# A nanobody against a winged helix-turn-helix transcriptional regulator

A phenylalanine, set in a helix among methionine and leucine side chains, marked the site on this winged helix-turn-helix transcriptional regulator. The binder was a 121-residue nanobody (VHH). Every structure and outcome here was predicted by computer, and none was measured.

Target: MDTMQKLSQERVEFAANMFKLLGHPLRLRIVELLDLQGEMTVTEIQTAVEEPQSTVSIYLNRMKTVGLLTSRREGNQSFYTLAEPKLRTLLDCLRGCPLDE

Starting nanobody: QVQLVESGGGLVQAGGSLRLSCAASGYTSSIGAIGWFRQAPGKEREGVAAMISRSGETLYADSVKGRFTISRDKGKNTVYLQMDSLKPEDTATYYCAAIVRTRSGTLEVQWGQGTQVTVSS

In silico complex, binder last:
Amino acid sequence: MDTMQKLSQERVEFAANMFKLLGHPLRLRIVELLDLQGEMTVTEIQTAVEEPQSTVSIYLNRMKTVGLLTSRREGNQSFYTLAEPKLRTLLDCLRGCPLDE
Amino acid sequence: QVQLVESGGGLVQAGGSLRLSCAASGYTSSIGAIGWFRQAPGKEREGVAAMISRSGETLYADSVKGRFTISRDKGKNTVYLQMDSLKPEDTATYYCAAIVRTRSGTLEVQWGQGTQVTVSS
């Protein structure tokens, strides 16, 4: 895969992630939180967004299914992170920061 | 702070065309992206087309690619959705939505009121 093809795929992935966020305000809040904090447990996310655990768990599972988040298990806890570094670039673009100068 | 008003919906026969408009007003410089969503009765709201405000880049759901085109007026805060080769499956309420920046630097979503598109067979 050459450099130009990789750049085209990156733009497609960037656009697809934007659709996943636009229709779901809680998803946008969770993504922004993980962008700031990095990796968080379900309880940490629940506390930060001030929503019931059942609601947060449903959103996290769906966000993982659609490719926004990944998770890992350590003991009895699940830790969530953003699935792709490029998702942070999307957030910066939406905030008005340059993607690349 | 940002208001979005859709227009252009209506009844059209399959194979026909419609053009939707979304006029943005208020603090429109805060819009990072703007686009169209649709919701049919009993279904989840789904993304249709969107445009990144800064770059003008466009994106489309697979189900509408090649049939729908998002565009904007040069120098205006109006975004359009040209819908060609309409199918009964395109029947839905179409919403304009924008991702806007708050003063604190966070992102929020603003929605329009929706406009009905009905495609008869």
């Amino acid at each position: 895969m050459d450099t130009m093809q990789k750049l085209s795929q990156e733009r497609v992935e960037f656009a697809a992630n934007m659709f996943k966020l636009l229709g779901h305000p809680l998803r946008l809040r969770i993504v922004e939180l993980l962008d700031l904090q990095g990796e968080m447990t379900v309880t940490e996310i629940q506390t930060a967004v001030e929503e019931p655990q059942s609601t947060v768990s449903i959103y996290l599972n769906r966000m993982k299914t659609v490719g926004l988040l990944t998770s890992r298990r350590e003991g009895n806890q699940s830790f969530y992170t953003l699935a792709e570094p490029k998702l942070r670039t999307l957030l910066d673009c939406l905030r008005g920061c340059p993607l690349d100068e | 702070q940002v208001q979005l008003v859709e227009s252009g919906g209506g009844l059209v026969q399959a194979g026909g065309s419609l053009r939707l408009s979304c006029a943005a007003s208020g603090y429109t410089s805060s819009i990072g992206a703007i686009g169209w969503f649709r919701q049919a009765p009993g279904k989840e709201r789904e993304g249709v087309a969107a445009m990144i405000s800064r770059s003008g880049e466009t994106l489309y759901a697979d189900s509408v690619k090649g049939r729908f085109t998002i565009s904007r007026d040069k120098g205006k805060n109006t975004v359009y959705l040209q819908m060609d080769s309409l199918k009964p499956e395109d029947t839905a309420t179409y919403y304009c939505a924008a991702i806007v920046r708050t003063r604190s630097g966070t992102l929020e979503v603003q929605w329009g009121q929706g406009t009905q598109v009905t495609v008869s067979s």

Numbering runs sequentially along each chain, with no antibody scheme. All substitutions were in the nanobody, and each mutant was built on and compared with the best design so far, the incumbent.

## L59M and L107Y

Leu59 in CDR2 lay against the target's Ala15, Met18 and Phe19. Leu107 in CDR3 touched the target's Leu28, Leu94 and Arg95, and Glu32, to which its backbone hydrogen-bonded. The mutant scored below the starting design and could not be placed reliably. Either replacement may have fitted its nonpolar patch less well.

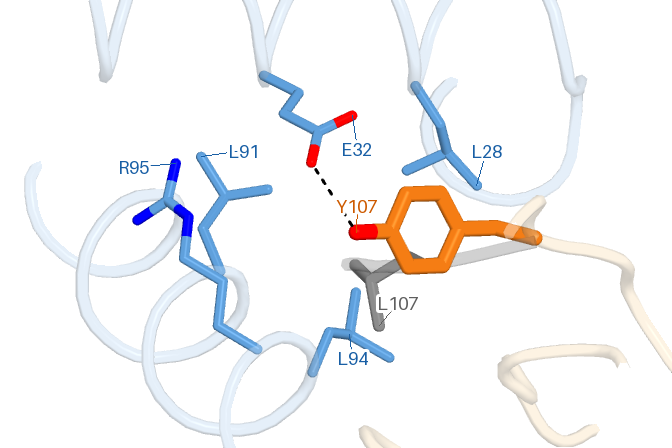
L107Y near target Leu28, Glu32, Leu94 and Arg95, with the old side chain gray, the new one orange and target residues blue. Throughout, dashed lines are the polar contacts of just the one model drawn; a bond that most other predictions lack is treated as absent in the text.

## A33K, R54S and I99G

Ala33 (CDR1) touched the target's Met18, Arg54 (CDR2) its Pro98, and Ile99 (CDR3) its Leu22 and Leu94. The result was a predicted loss, with no dependable binding geometry. Putting a charge beside nonpolar residues and deleting a hydrophobic side chain were both plausible costs.

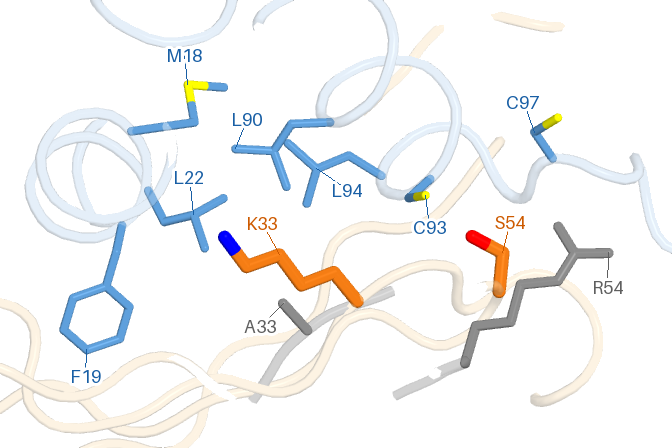
A33K and R54S with target Met18, Phe19, Leu22 and Leu94.

## A33P and I52M

Ala33 and CDR2's Ile52 both rested on the target's Met18, and Ile52 also met its Phe14. This pair scored below the incumbent. The modelled complex was too uncertain to show why.

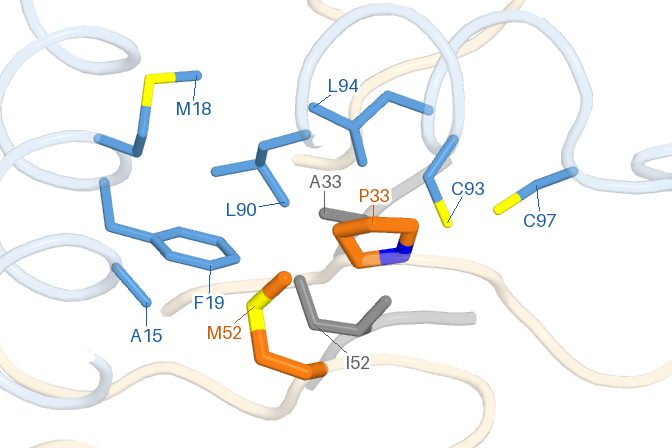
I52M and A33P with target Met18, Phe19, Leu90 and Cys93.

## A50F and R101N

Ala50 in CDR2 faced the target's Phe19, while Arg101 in CDR3 lay along its Arg95 and hydrogen-bonded to the backbone of Leu94 and Arg95. A predicted loss followed, and the placement became uncertain. The ring may have been too bulky, or asparagine too short to reach the backbone.

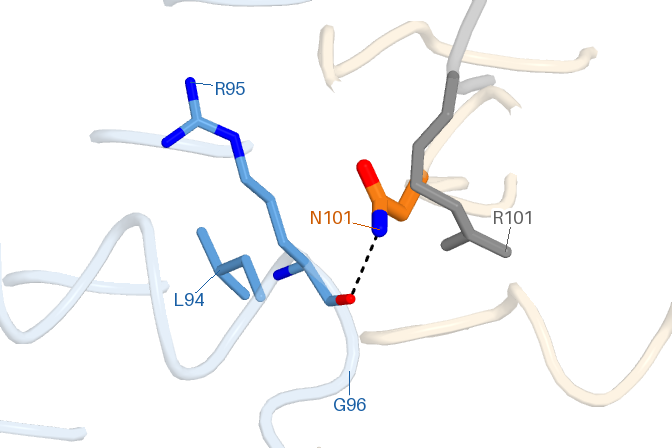
R101N beside target Leu94, Arg95 and Gly96.

## I52M and I99W

Ile52 contacted the target's Phe14 and Met18, and Ile99 its Leu22 and Leu94. The mutant scored above the starting design and became the incumbent.

Trp99 kept both leucine contacts and added a hydrogen bond to the target's Leu22 backbone, while Met52 moved to its Leu90 and Cys93. Ala33 and Leu59 left the target's Met18, and Leu107 left its Leu28. Tryptophan probably suited the spot because it combines a broad nonpolar face with a hydrogen-bond donor, though its effect was not separated from methionine's.

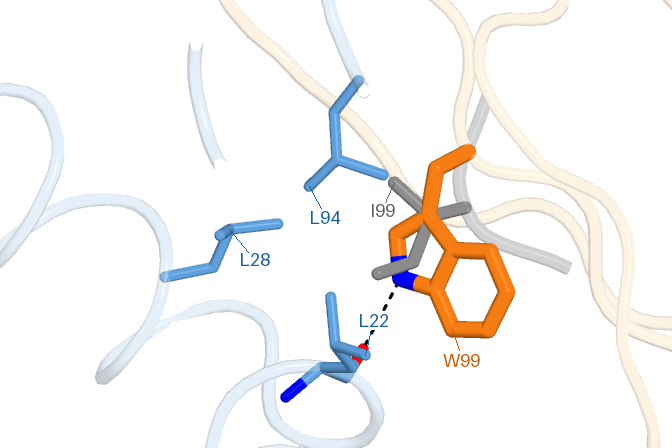
I99W among target Leu22, Leu28 and Leu94.

## G32M and G105N

Gly32 in CDR1 grazed the target's Cys93 and Leu94, and Gly105 in CDR3 grazed its Glu32 and Arg95. The predicted loss was large, and no credible complex emerged. Either glycine may have supplied room or backbone freedom that its loop needed.

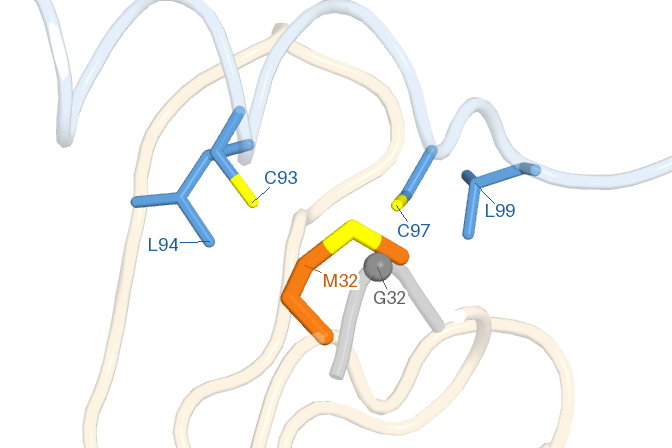
G32M near target Cys93, Leu94, Cys97 and Leu99.

## R54S, T106A and E108D

Arg54 now hydrogen-bonded to the backbone of the target's Gly96. In CDR3, Thr106 brushed the target's Glu32 and Glu108 had no consistent contact. The mutant scored below the incumbent.

Ser54 lost touch with the target, Ala106 still brushed its Glu32, and Asp108 just reached its Leu28. Met52 and Trp99 picked up the target's Met18, but Met52 traded Leu90 for Phe14 and Trp99 lost its hydrogen bond. Serine's short reach was a likely contributor.

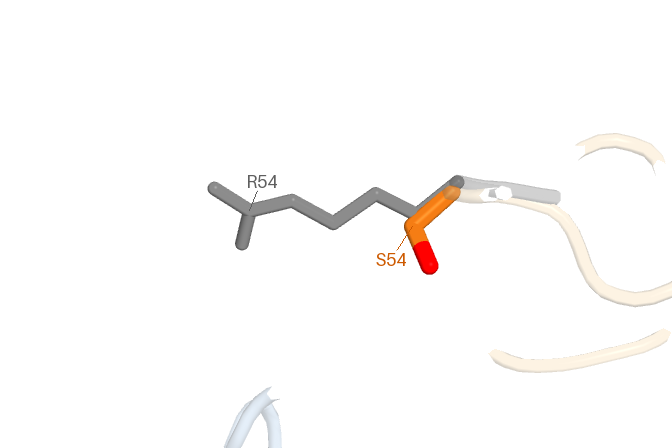
R54S, with the old binder overlaid on the new pose and no target residue near enough to draw.

## R54K, G105R and L107F

Arg54 bonded to the target's Gly96 backbone, Gly105 skimmed its Glu32 and Arg95, and Leu107 contacted its Glu32, Leu94 and Arg95. Together the substitutions gave a predicted loss.

Lys54 touched the target's Gly96 without the hydrogen bond, Phe107 no longer engaged its Glu32, and framework Trp111 left its Gly23. Arg105 lay against the target's Arg95, so charge repulsion may have added to the cost.

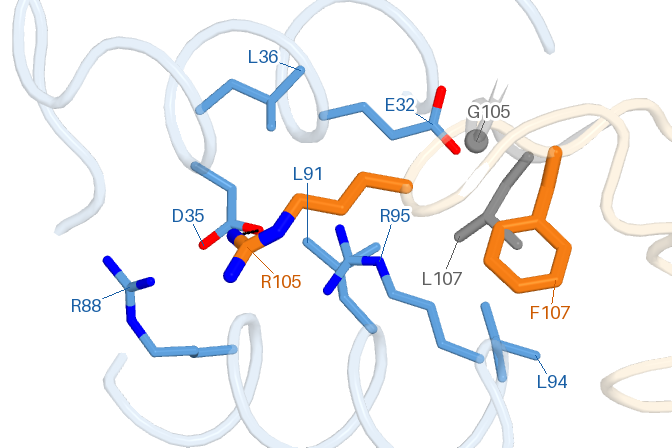
L107F and G105R with target Glu32, Leu94 and Arg95.

## A50Y and G105D

Ala50 sat against the target's Phe19, and Gly105 lightly touched its Glu32 and Arg95. This mutant scored below the incumbent.

Tyr50 reached the target's Phe19, Leu22 and Leu90, but the nanobody shifted and framework Phe37 came off Leu22. Asp105 remained peripheral. As with phenylalanine earlier, a ring at position 50 may have displaced more than it contributed.

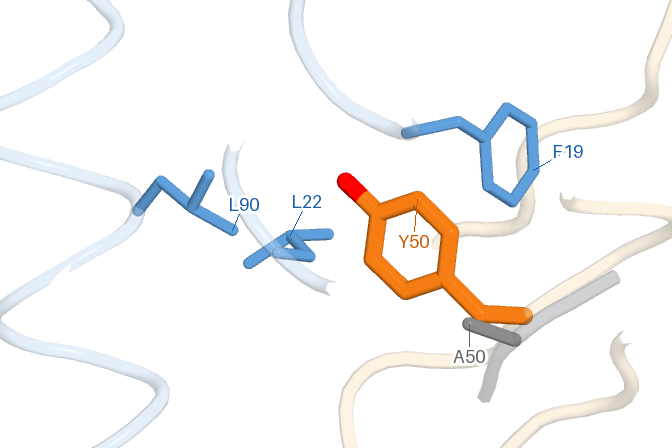
A50Y against target Phe19, Leu22 and Leu90.

## L59S and L107I

Leu59 covered the target's Ala15 and Phe19, and Leu107 met its Glu32, Leu94 and Arg95. The mutant scored far below the incumbent, with no trustworthy placement. Serine removed nonpolar surface and isoleucine moved a branch next to the backbone, so both patches may have suffered.

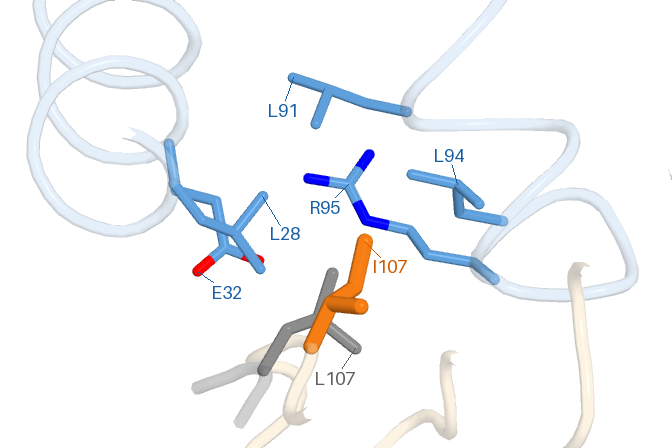
L107I near target Leu28, Glu32, Leu94 and Arg95.

## R54Y and G105P

Arg54 held the target's Gly96 backbone, while Gly105 sat at the fringe of its Glu32 and Arg95. The outcome was a predicted loss.

Tyr54 rested on the target's Cys97, and Pro105 stayed marginal, also grazing its Leu36. The nanobody's Glu57 and Thr58 made polar contacts with the target's Arg11 and Met52 regained Met18, but Leu59 left Phe19. These additions apparently did not offset the lost hydrogen bond and packing, or a stiffer CDR3.

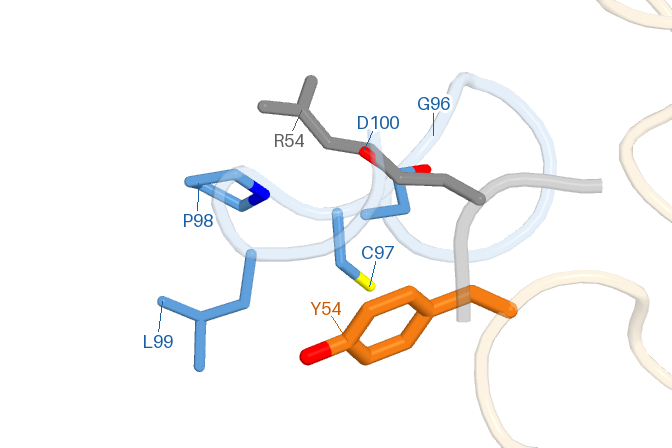
R54Y beside the target segment from Gly96 to Asp100.

## L59Y and V109P

Leu59 lay on the target's Ala15 and Phe19, and CDR3's Val109 on its Pro25. The pair scored below the incumbent.

Tyr59 moved to the target's Phe14 and Met18, Pro109 kept Pro25, and Arg54 gained Cys97. Trp99, however, lost the target's Leu94 and Trp111 its Gly23, suggesting that the central packing had loosened.

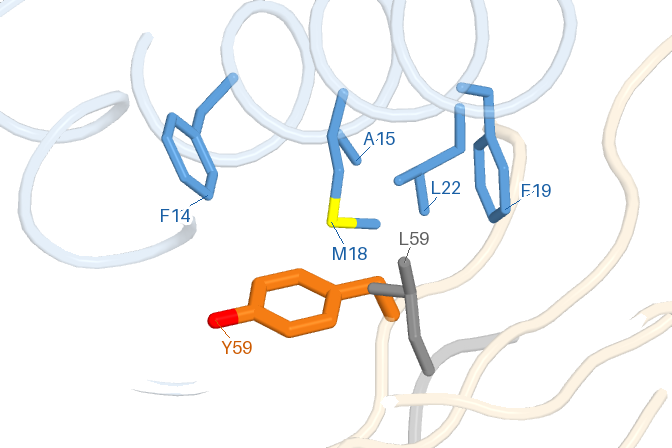
L59Y with target Phe14, Ala15, Met18 and Phe19.

## W99M and L107H

Trp99 spanned the target's Leu22 and Leu94 and bonded to the Leu22 backbone. Leu107 shared Leu94 and also touched the target's Glu32 and Arg95. A large predicted loss resulted, leaving the binding geometry unresolved. Methionine cannot donate tryptophan's hydrogen bond and histidine is more polar than leucine, so either could have weakened this cluster.

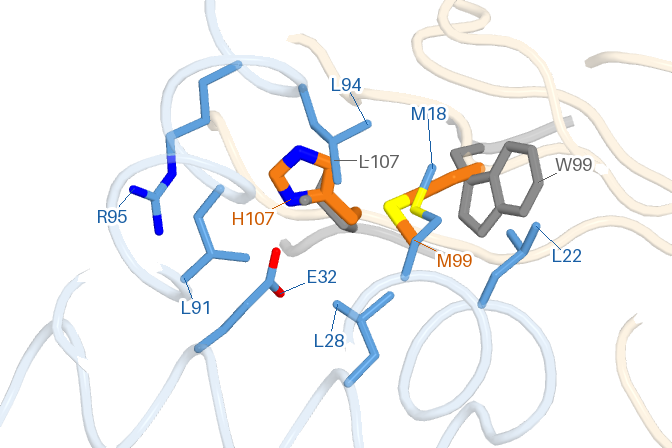
L107H and W99M around target Leu22, Leu28, Glu32 and Leu94.

## R101T and V109H

Arg101 lay along the target's Arg95 and bonded to its backbone, while Val109 touched the target's Pro25. The mutant scored below the incumbent.

His109 kept Pro25, added the target's Leu28 and bonded to its Leu22 backbone. Thr101 only skimmed the target's Leu94, Arg95 and Leu99. Shortening position 101 may have cost more than histidine returned.

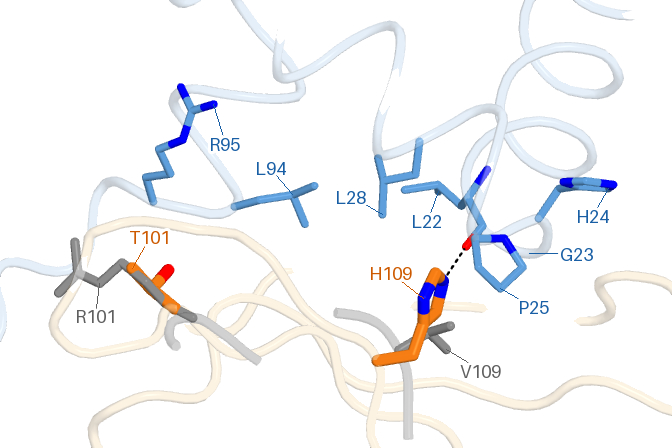
R101T and V109H with target Leu22, Pro25, Leu28 and Arg95.

## G32K, L59F and T106K

Gly32 lay just within reach of the target's Cys93 and Leu94, Leu59 contacted its Ala15 and Phe19, and Thr106 brushed its Glu32. This combination scored far below the incumbent and gave no reliable complex. Crowding at position 32 would fit the earlier methionine result, but the other substitutions could also have been responsible.

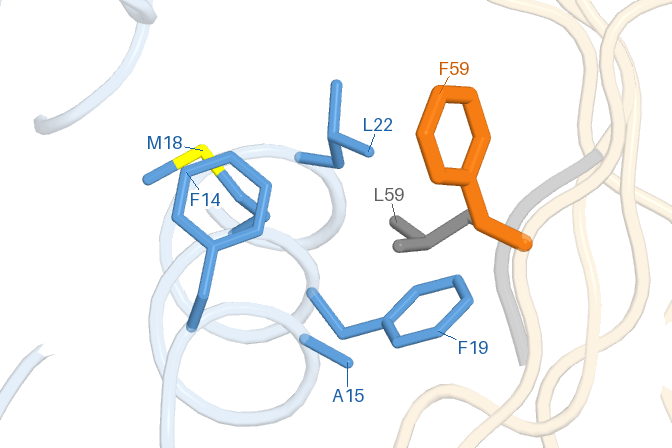
L59F, overlaid on the earlier design's pose, with target Ala15, Met18 and Phe19.

## I34M, T106A and E108D

Neither Ile34 in CDR1 nor Glu108 contacted the target consistently, and Thr106 only brushed its Glu32. The mutant brought a predicted gain and became the incumbent, carrying all three substitutions forward.

Met34 made no steady contact, Ala106 and Asp108 grazed the target's Glu32 and Pro25 respectively, and Arg101 lost its bond to the Arg95 backbone. The contacts did not explain the gain. T106A and E108D had lost alongside R54S, suggesting that Met34, retaining Arg54, or both mattered.

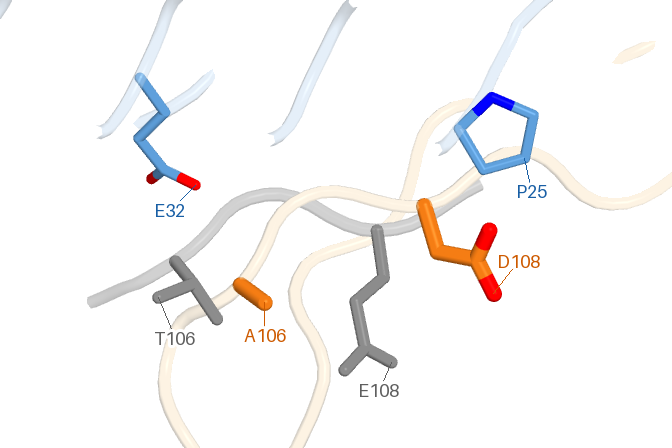
T106A and E108D near target Pro25 and Glu32.

## Y27F and T102P

Tyr27 in CDR1 and Thr102 in CDR3 both lacked steady target contacts. The predicted loss was large. Phe27 stayed clear of the target and Pro102 just reached its Leu99, which explained little. An altered loop conformation was one possibility.

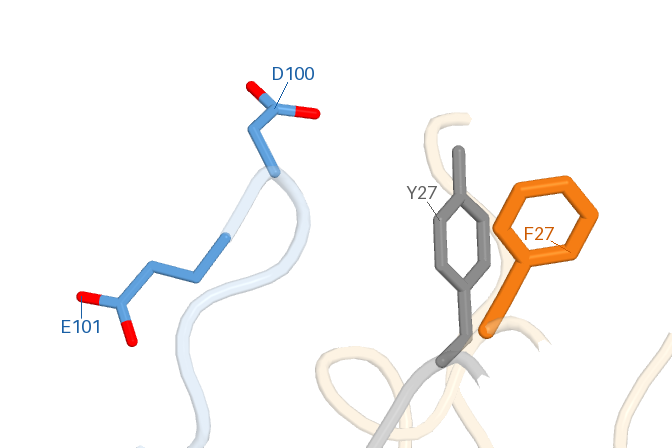
Y27F near target Asp100 and Glu101.

## G26R and A33P

In CDR1, Gly26 had no steady target contact and Ala33 by now only grazed the target's Leu94. The mutant scored above the incumbent, and both substitutions were kept.

Pro33 settled on the target's Leu94 and Cys97, while Arg26 made no steady contact. The nanobody's Val2 backbone bonded to the target's Asp100, Tyr27 met its Pro98, and Arg54 moved from Gly96 to bond with the Asp92 backbone. Arg101 left the target's Arg95, and Leu107 lost its bond to Glu32. Proline may have added packing and steadied CDR1, but A33P had been part of a loss in the starting background, so any benefit seemed to depend on context.

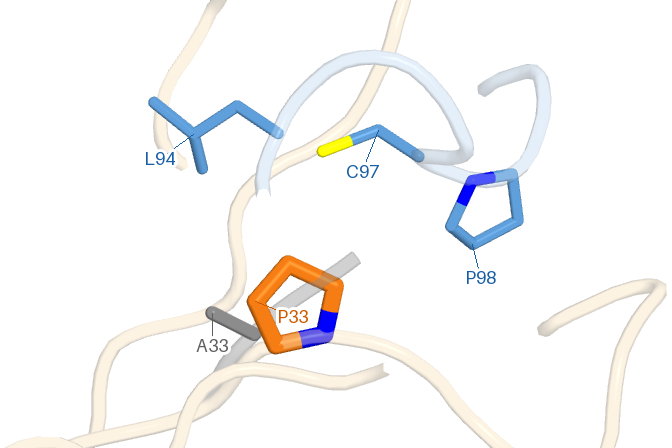
A33P against target Leu94, Cys97 and Pro98.

## The final design

That last mutant was the best overall. It carried G26R, A33P, I34M, I52M, I99W, T106A and E108D, scored far above the starting design, and had a confidently predicted interface.

Final nanobody: QVQLVESGGGLVQAGGSLRLSCAASRYTSSIGPMGWFRQAPGKEREGVAAMMSRSGETLYADSVKGRFTISRDKGKNTVYLQMDSLKPEDTATYYCAAWVRTRSGALDVQWGQGTQVTVSS

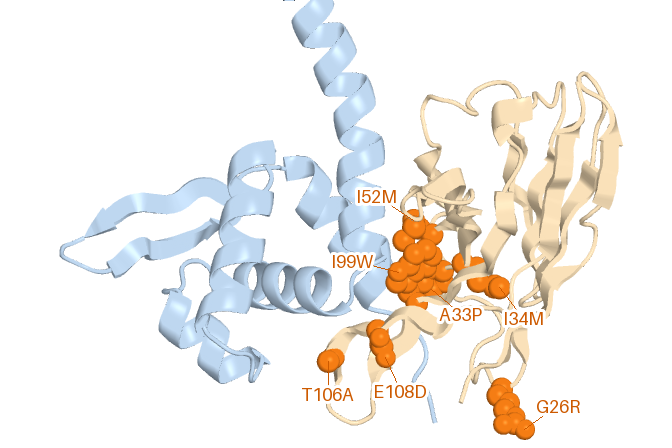
The whole final complex, with the target pale blue, the binder pale orange and side chains that differ from the start as orange spheres.

## What the target wants

The predictions favored nonpolar coverage of the target's Phe19, Leu22 and Leu94. On the binder, this meant tryptophan at 99 to span the leucines and bond to the Leu22 backbone, a small residue at 50, and Phe37 and Leu59 against Phe19. Flexible Met52 and compact Pro33 covered the target's stretch from Leu90 to Cys97, while Leu107 and Val109 covered its Leu28 and Pro25.

At the polar rim, the predictions favored long arginines. Arg54 reached the target's Asp92 backbone, and Arg101 ended in a salt bridge with its Glu32 and backbone hydrogen bonds to its Pro98 and Asp100.

The predictions disfavored mutants that put a ring at binder position 50, replaced the leucines at 59 or 107 or the arginines at 54 or 101, or gave up Gly32 or Gly105. Since substitutions always came in groups, these patterns are inferences about each position.